Researcher: The target is a cupin domain-containing protein from Pseudomonadota, possibly just one domain of it, and the binder is a nanobody.

Target sequence: MALQHAQSGEIIRPLSAEPQAELRSQALVSTPSLEIMRLVLKAGHVVPSHAVAGPITIHCLQGVIEVQAEGRWQRLHNNELMYLAENAEHALQVIADTVTLVTIQRLPRGF

Starting nanobody: EVQLQASGGGLVQAGGSLRLSCAASRSIFSINTMGWYRQAPGKQRELVASINSGGYTEYPDSVKGRFAISRDNAENTVYLQMNSLKPEDTAVYYCNTWSYVDGRFWGQGTQVTVSS

The predicted pose of the binder on its target:
């Protein structure tokens, strides 16, 4: 079953799931220029160092994550957000079970 | 880690069609972008089709209108339908998957040869 993505002007409720379903990682908005992903990750999950061509935001909605960027690890708690410029190297560690939004501006031909 | 297996390549006459398949070793995540790339001898690998988690597709001008990517999440498989094949389409075709959480993984290539 294909995931339903929000259309322009629709409200997204990232912390809500269907009654009989678990909250899970998925794209909430996916257009040629923009992606908003909800990540649902368990404590201990590691995303190794990487970079994305366009700028991103990492917004912790629930839980605790650490982001390594600019040579240091920093914690994000509820409603804290980090901005990273295009091509910025970063890694993530999940400290406490998290629901986190990642918003990516897609650059043209950003393979 | 996801392992990808591409298949469906072969020899075909110009103007013909082929359908490539790329089976994932486990469920493709709802946040993955899947892609098909090709590499001819002496050339760099180039994108020929991609499909993101939302179903948005992208094609370079060289194949637009002739190639179509599709995704079957229930079968963990991505397809490339190639129509109106030209000798210039001869290459090894690779599939890959990318996600923010896991990065990029490549499948083994499958050879497509288009004879004149």
């Amino acid at each position: 079953m294909a995931l339903q993505h929000a259309q322009s002007g629709e409200i997204i409720r990232p912390l809500s799931a269907e009654p009989q379903a678990e909250l899970r990682s998925q794209a909430l908005v996916s257009t040629p220029s923009l992606e908003i992903m909800r990540l649902v990750l368990k404590a201990g999950h590691v995303v190794p160092s990487h970079a994305v061509a366009g700028p991103i935001t990492i917004h912790c909605l629930q839980g605790v994550i650490e982001v390594q960027a600019e040579g240091r690890w920093q914690r994000l708690h509820n409603n804290e957000l980090m901005y990273l410029a295009e091509n910025a190297e970063h890694a993530l560690q999940v400290i406490a079970d998290t629901v986190t939004l990642v918003t990516i501006q897609r650059l043209p031909r950003g393979f | 880690e996801v392992q990808l297996q591409a298949s469906g390549g072969g020899l075909v006459q110009a103007g013909g069609s082929l359908r490539l398949s790329c089976a994932a070793s486990r469920s493709i995540f709802s946040i993955n972008t899947m892609g098909w790339y090709r590499q001819a001898p002496g050339k760099q690998r180039e994108l020929v089709a991609s499909i993101n988690s939302g179903g948005y597709t992208e094609y370079p001008d060289s194949v637009k209108g002739r190639f179509a990517i599709s995704r079957d999440n229930a079968e963990n498989t991505v397809y490339l339908q190639m129509n109106s094949l030209k000798p210039e389409d001869t290459a090894v075709y690779y599939c890959n998957t990318w996600s923010y959480v896991d990065g990029r993984f490549w499948g083994q290539g499958t050879q497509v040869t288009v004879s004149s």

What is the site like?

Modeller: It spans several strands and neighboring loops, mixing hydrophobic, polar and charged side chains. Structures and outcomes here are all computed, with each effect judged from a predicted interface and nothing measured in a lab. Numbering runs sequentially along each chain, without an antibody scheme.

Researcher: The first step is Y100R/V101P, in the nanobody's CDR3. What happens?

Modeller: The pair is predicted to destabilize the complex. Neither the starting design nor this variant docks in a reliable position, so there are no contacts to explain why.

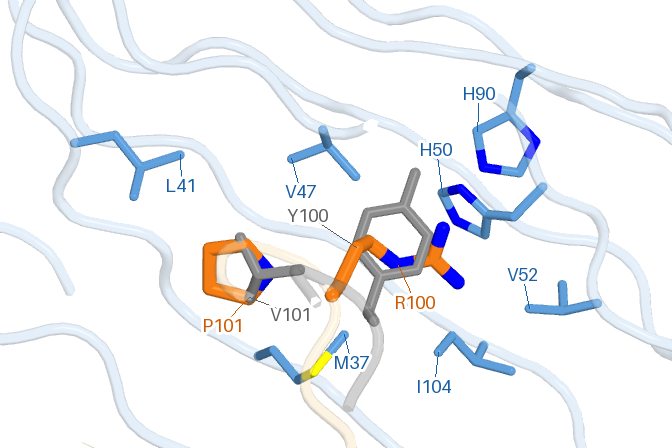
Y100R/V101P near target M37, H50 and H90, with old side chains gray, new ones orange and target residues blue. These views use one predicted model apiece and draw its polar contacts as dashes; the text follows the consensus of the predictions, so the two can differ.

Researcher: And Y100R/V101A, again on the starting design?

Modeller: That is also expected to be a weaker binder, and its placement is just as uncertain. Arginine is common to both attempts but never appears alone, so it cannot take the blame. The starting design stays.

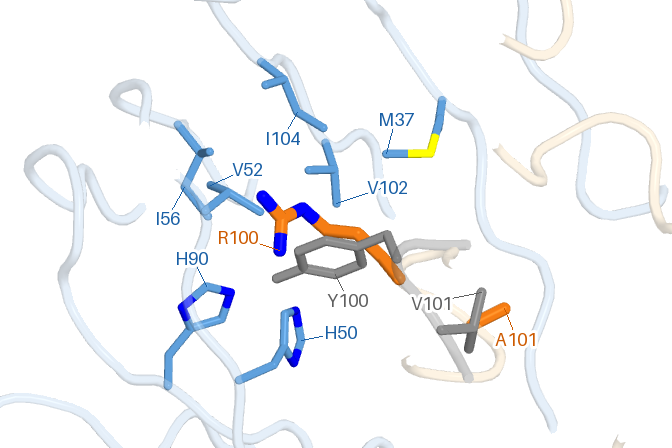
Y100R/V101A with target M37, H50, V52 and H90.

Researcher: What about S30D/I31L in CDR1, together with W98Y in CDR3?

Modeller: These are predicted to stabilize the complex, and they carry forward. A credible binding arrangement now emerges. Binder D30 forms a salt bridge with target R24, rests against Q26 and makes a backbone hydrogen bond with A27. Binder L31 lies against target S25, Q26 and M37, while Y98 only grazes target V52. An acid suits the nearby arginine, but any of the three substitutions could be responsible.

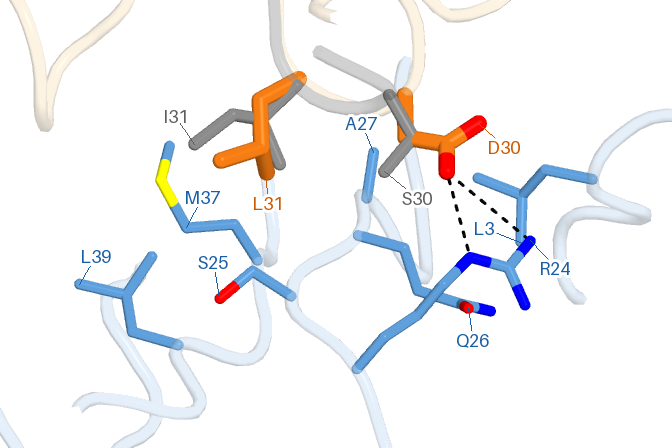
S30D and I31L beside target R24, S25, Q26, A27 and M37.

Researcher: On that design, how does N52Q in CDR2 fare with Y100F?

Modeller: A weaker binder is expected, so both are dropped. Binder N52 had a hydrogen bond to target S30. Binder Y100 sat among target M37, L39, H50, V52, I56, H90, L92 and V102, hydrogen bonding to H90. The variant has no dependable pose. Removing the tyrosine hydroxyl or lengthening the amide could each disturb a polar contact.

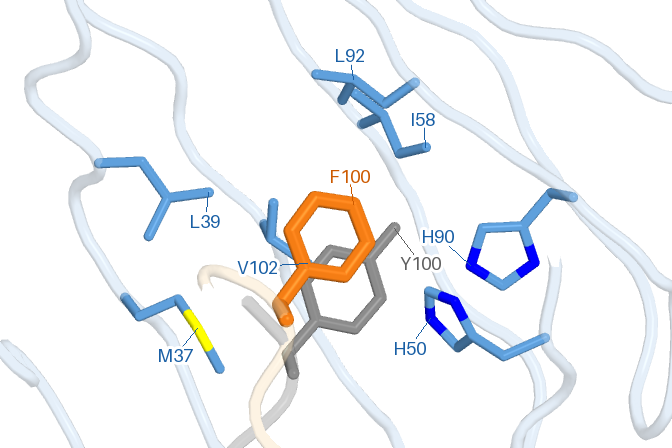
Y100F among target M37, L39, H50, H90, L92 and V102.

Researcher: Suppose the substitution is Y100E alone.

Modeller: It is predicted to stabilize the complex greatly, giving the best design so far. Tyrosine hydrogen bonded only to target H90. Glutamate bonds to both H50 and H90 while still touching M37, L39 and V102. The pocket is largely hydrophobic, but its histidines appear to favor a carboxylate that can engage them both. Elsewhere, binder N52 gains a hydrogen bond to target E35 and contact with R106, and binder N96 meets target F111, although binder D30 leaves Q26.

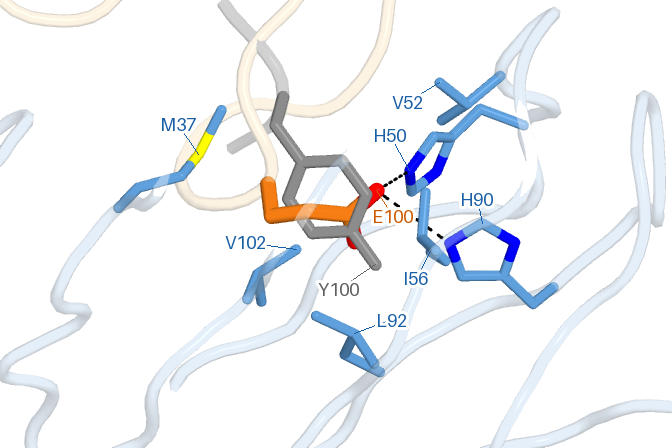
Y100E with target H50, H90 and neighbors including M37 and V102.

Researcher: With E100 in place, what does R104G do in CDR3?

Modeller: The result is expected to be a much weaker binder. Binder R104 hydrogen bonded to the backbone of target A51 and F111, and also leaned on F111. Glycine has no side chain to span that distance and makes the loop more flexible, either of which may explain why the pose becomes uncertain.

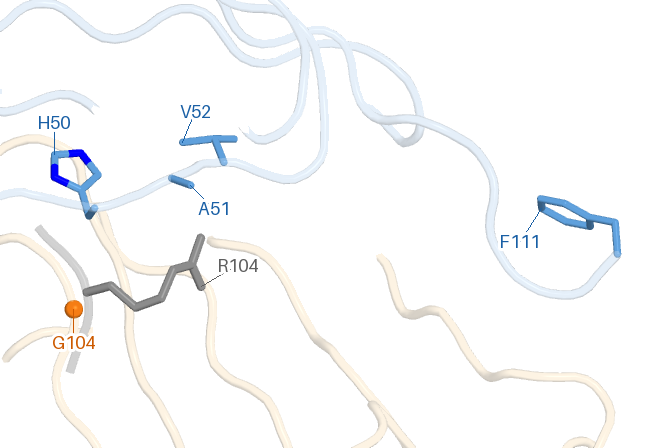
R104G beside target H50, A51, V52 and F111.

Researcher: Next is T33M in CDR1, with E100S/R104F.

Modeller: The prediction is a severely destabilized complex, with no trustworthy pose. Binder T33 had touched target F111, E100 had bonded to both histidines, and R104 to the target backbone. Serine is probably too short to bridge the histidines, and phenylalanine's side chain cannot donate hydrogen bonds, but the three effects are inseparable.

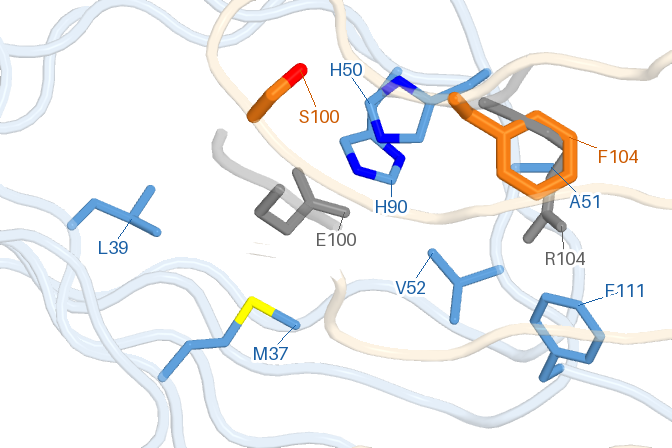
E100S/R104F, with the variant laid onto the earlier design's pose, near target H50, A51, H90 and F111.

Researcher: How about G54P/Y56I in CDR2, plus Y98K?

Modeller: This variant is expected to bind far more weakly. Binder G54 made a backbone hydrogen bond to target S30, and binder Y56 covered target S30, T31 and P32. Binder Y98 had by now settled against target M37, H50, V52, I104 and F111. The variant cannot be placed reliably. Proline restricts the backbone, isoleucine offers less flat surface, and lysine brings charge to a mostly nonpolar patch, so each is a plausible cause.

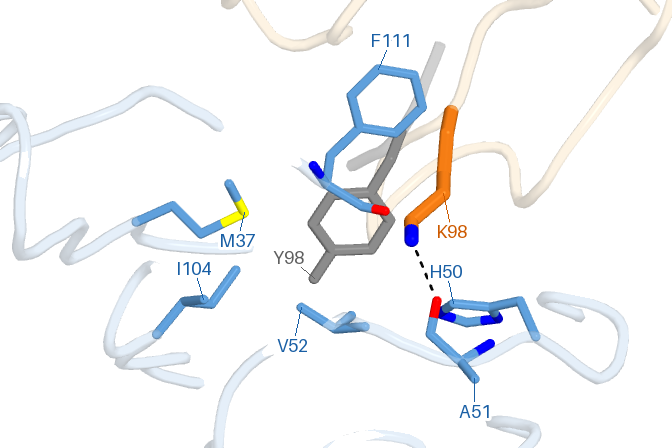
Y98K among target M37, H50, V52, I104 and F111.

Researcher: What comes of T33V/E100V/R104M?

Modeller: These substitutions are predicted to destabilize the complex sharply, and again no clear pose remains. Valine resembles binder T33 in shape and might still fit against target F111. The other two replace charged side chains with nonpolar ones, unable to reproduce the bonds to the target's histidines and backbone. That is the likelier problem, though this step cannot prove it.

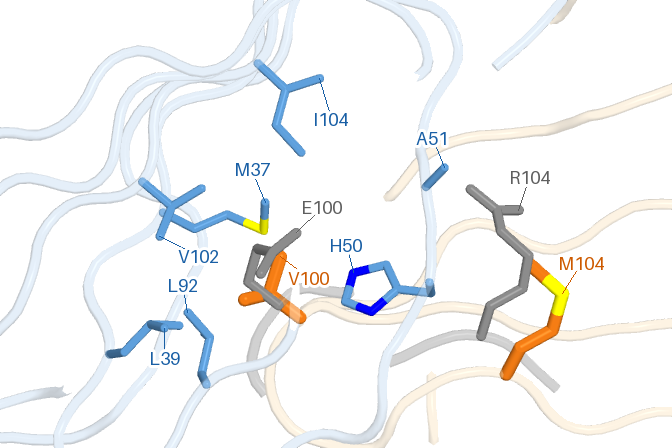
E100V/R104M near target M37, L39, H50, A51 and V102.

Researcher: And S53F by itself, in CDR2?

Modeller: Expect a much weaker binder. Binder S53 hydrogen bonded to target S30 and E35, whereas phenylalanine makes neither bond and touches target Q4 instead. Binder N52 also loses its bond to the backbone of target T31, and binder Y98 and S99 come away from target M37. A bulky ring seems to unsettle a spot suited to a small hydroxyl.

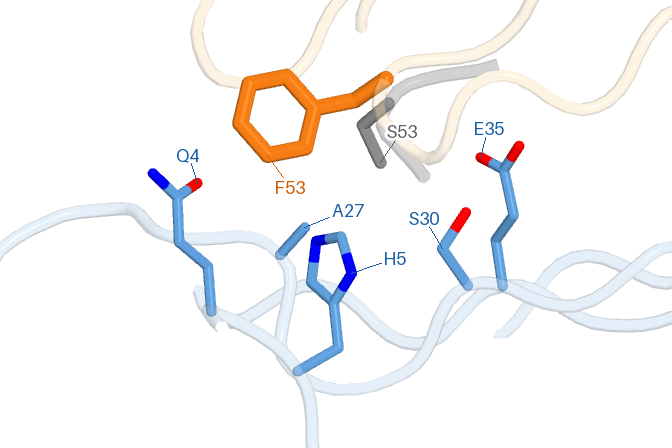
S53F with target Q4, S30 and E35.

Researcher: What does R104P do?

Modeller: It is predicted to destabilize the complex heavily. As with glycine, arginine's bonds to the backbone of target A51 and F111 cannot form, and the docking becomes unreliable. Since a flexible residue and a rigid one both fare badly, the missing arginine side chain is the simpler explanation. The design carrying Y100E remains the best so far.

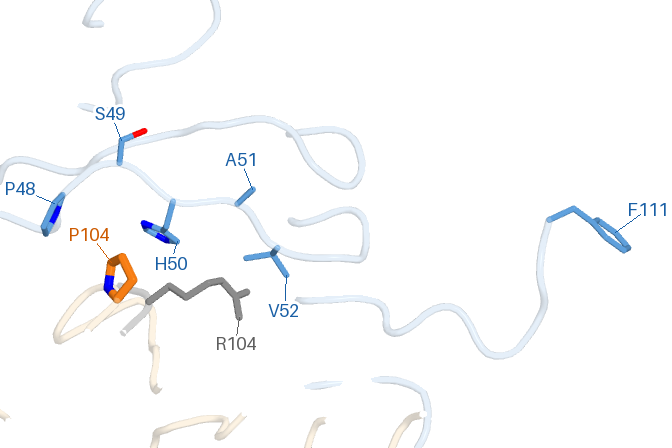
R104P near target H50, A51, V52 and F111.

Researcher: How does Y56W/E58L turn out, both in CDR2?

Modeller: This one is expected to be a stronger binder, and both substitutions are kept. Binder W56 retains tyrosine's contact with target T31 and P32, adds a hydrogen bond to the backbone of target S30, and bonds to R106 through its own backbone. Binder E58 touched only target P108, while L58 reaches R106 too. Binder S50 gains a hydrogen bond to R106, though S99 loses contact with target M37 and binder R104 stops leaning on F111. Broader coverage of these two target loops probably helps, but the credit belongs to the pair.

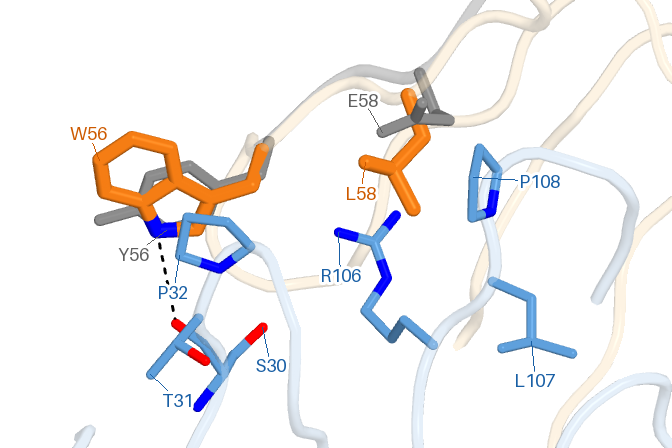
Y56W/E58L against target S30, T31, P32, R106 and P108.

Researcher: What if R104P is made on this new background?

Modeller: It is still predicted to destabilize the complex, though less drastically. This time a pose survives, with proline against target H50. The bonds to the backbone of target A51 and F111 disappear, and binder T33, L47 and S50 all lose contact with F111. This suggests that arginine helps hold that end of the target against the nanobody.

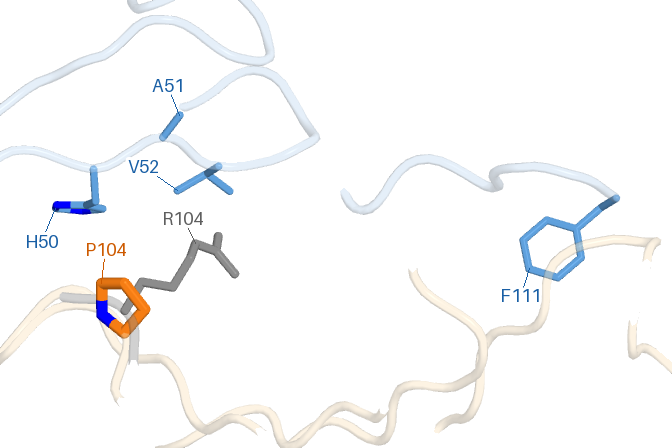
R104P with target H50, A51, V52 and F111.

Researcher: And N52D, on the best design so far?

Modeller: A far weaker binder is expected. Binder N52 hydrogen bonded to target S30, E35 and the backbone of T31. Aspartate keeps the S30 bond and gains a salt bridge with target R106, but puts a negative charge beside E35. Binder S53 and G54 lose their bonds to target S30, and binder S50 its bond to R106. Repulsion and the loss of the amide donor apparently outweigh the salt bridge and a few new contacts elsewhere.

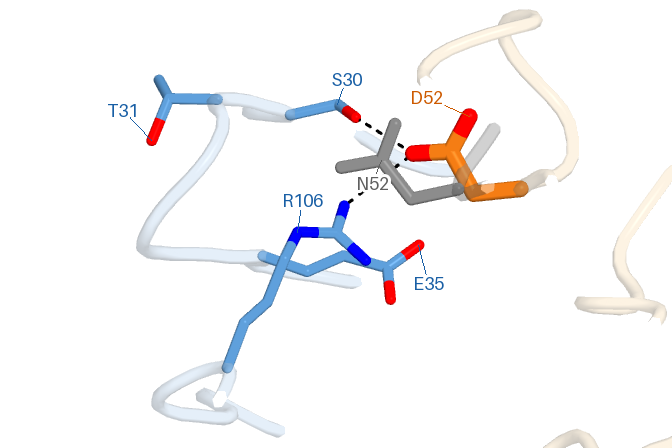
N52D among target S30, T31, E35 and R106.

Researcher: What is the effect of Y98L?

Modeller: Leucine is predicted to destabilize the complex markedly. Binder Y98 fitted against target H50, V52, I104 and F111, and without it the pose is unresolved. Being hydrophobic seems insufficient here, so the size and flat shape of the tyrosine ring may matter.

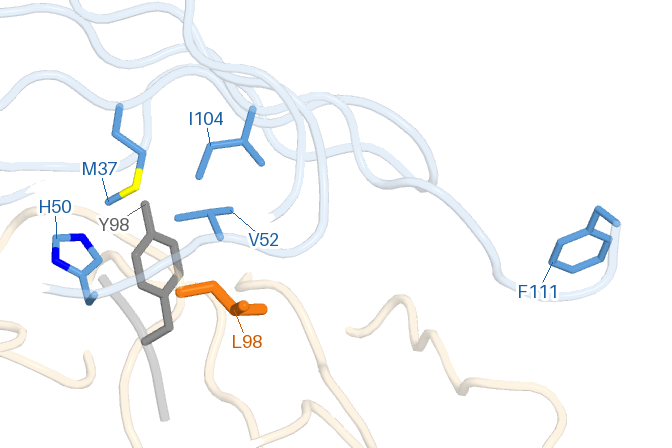
Y98L near target H50, V52, I104 and F111.

Researcher: And S53N/E100F?

Modeller: Together they are expected to make a much weaker binder. Binder N53 keeps serine's bond to target S30 but not the one to E35. Binder F100 lies among target L39, I58, L92 and V102, yet forfeits glutamate's bonds to H50 and H90. Binder Y98 picks up a bond to H50 and loses contact with target I104. Filling the pocket may not make up for the missing bonds, although either substitution could drive the loss.

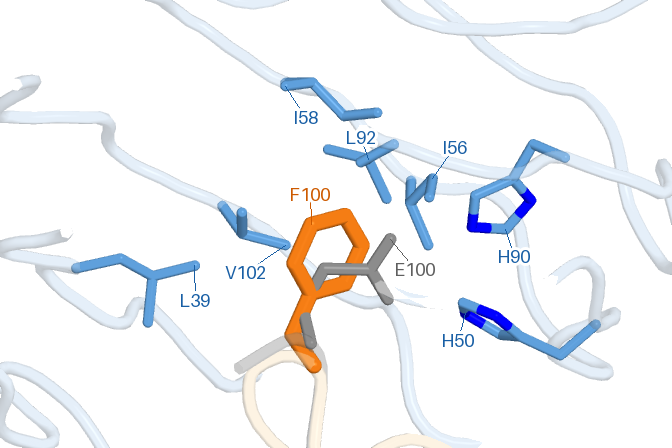
E100F among target L39, H50, I58, H90, L92 and V102.

Researcher: Which design comes out best overall?

Modeller: The one carrying S30D/I31L/Y56W/E58L/W98Y/Y100E. It has a confidently modelled interface and is expected to be a much stronger binder than the start.

Final nanobody: EVQLQASGGGLVQAGGSLRLSCAASRSIFDLNTMGWYRQAPGKQRELVASINSGGWTLYPDSVKGRFAISRDNAENTVYLQMNSLKPEDTAVYYCNTYSEVDGRFWGQGTQVTVSS

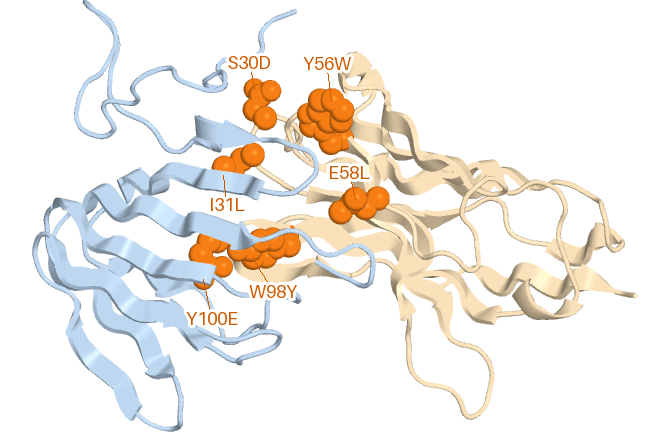
The whole final complex, with the target pale blue, the binder pale orange and side chains that differ from the start as orange spheres.

Researcher: So what does this target want from a binder?

Modeller: In CDR3, the predictions favor glutamate at 100 to engage target H50 and H90, tyrosine at 98 against the patch around target V52 and I104, and arginine at 104 to reach the backbone of target A51 and F111. In CDR2, they favor a neutral amide at 52 and a small hydroxyl at 53, bonding to target S30 and E35, with tryptophan at 56 and leucine at 58 jointly covering the loops around target P32 and P108.

Supporting contacts come from binder L31 on target Q26 and M37, binder V101 on target L39 and L41, and binder T33, Y37, L47, S50 and N96 around target F111. The salt bridge from binder D30 does not persist in the final model.

The predictions argue against an acid at binder position 52, a bulky ring at 53, leucine at 98, and glycine or proline at 104. Nonpolar residues at 100 also look unfavorable, though they appear only alongside other substitutions.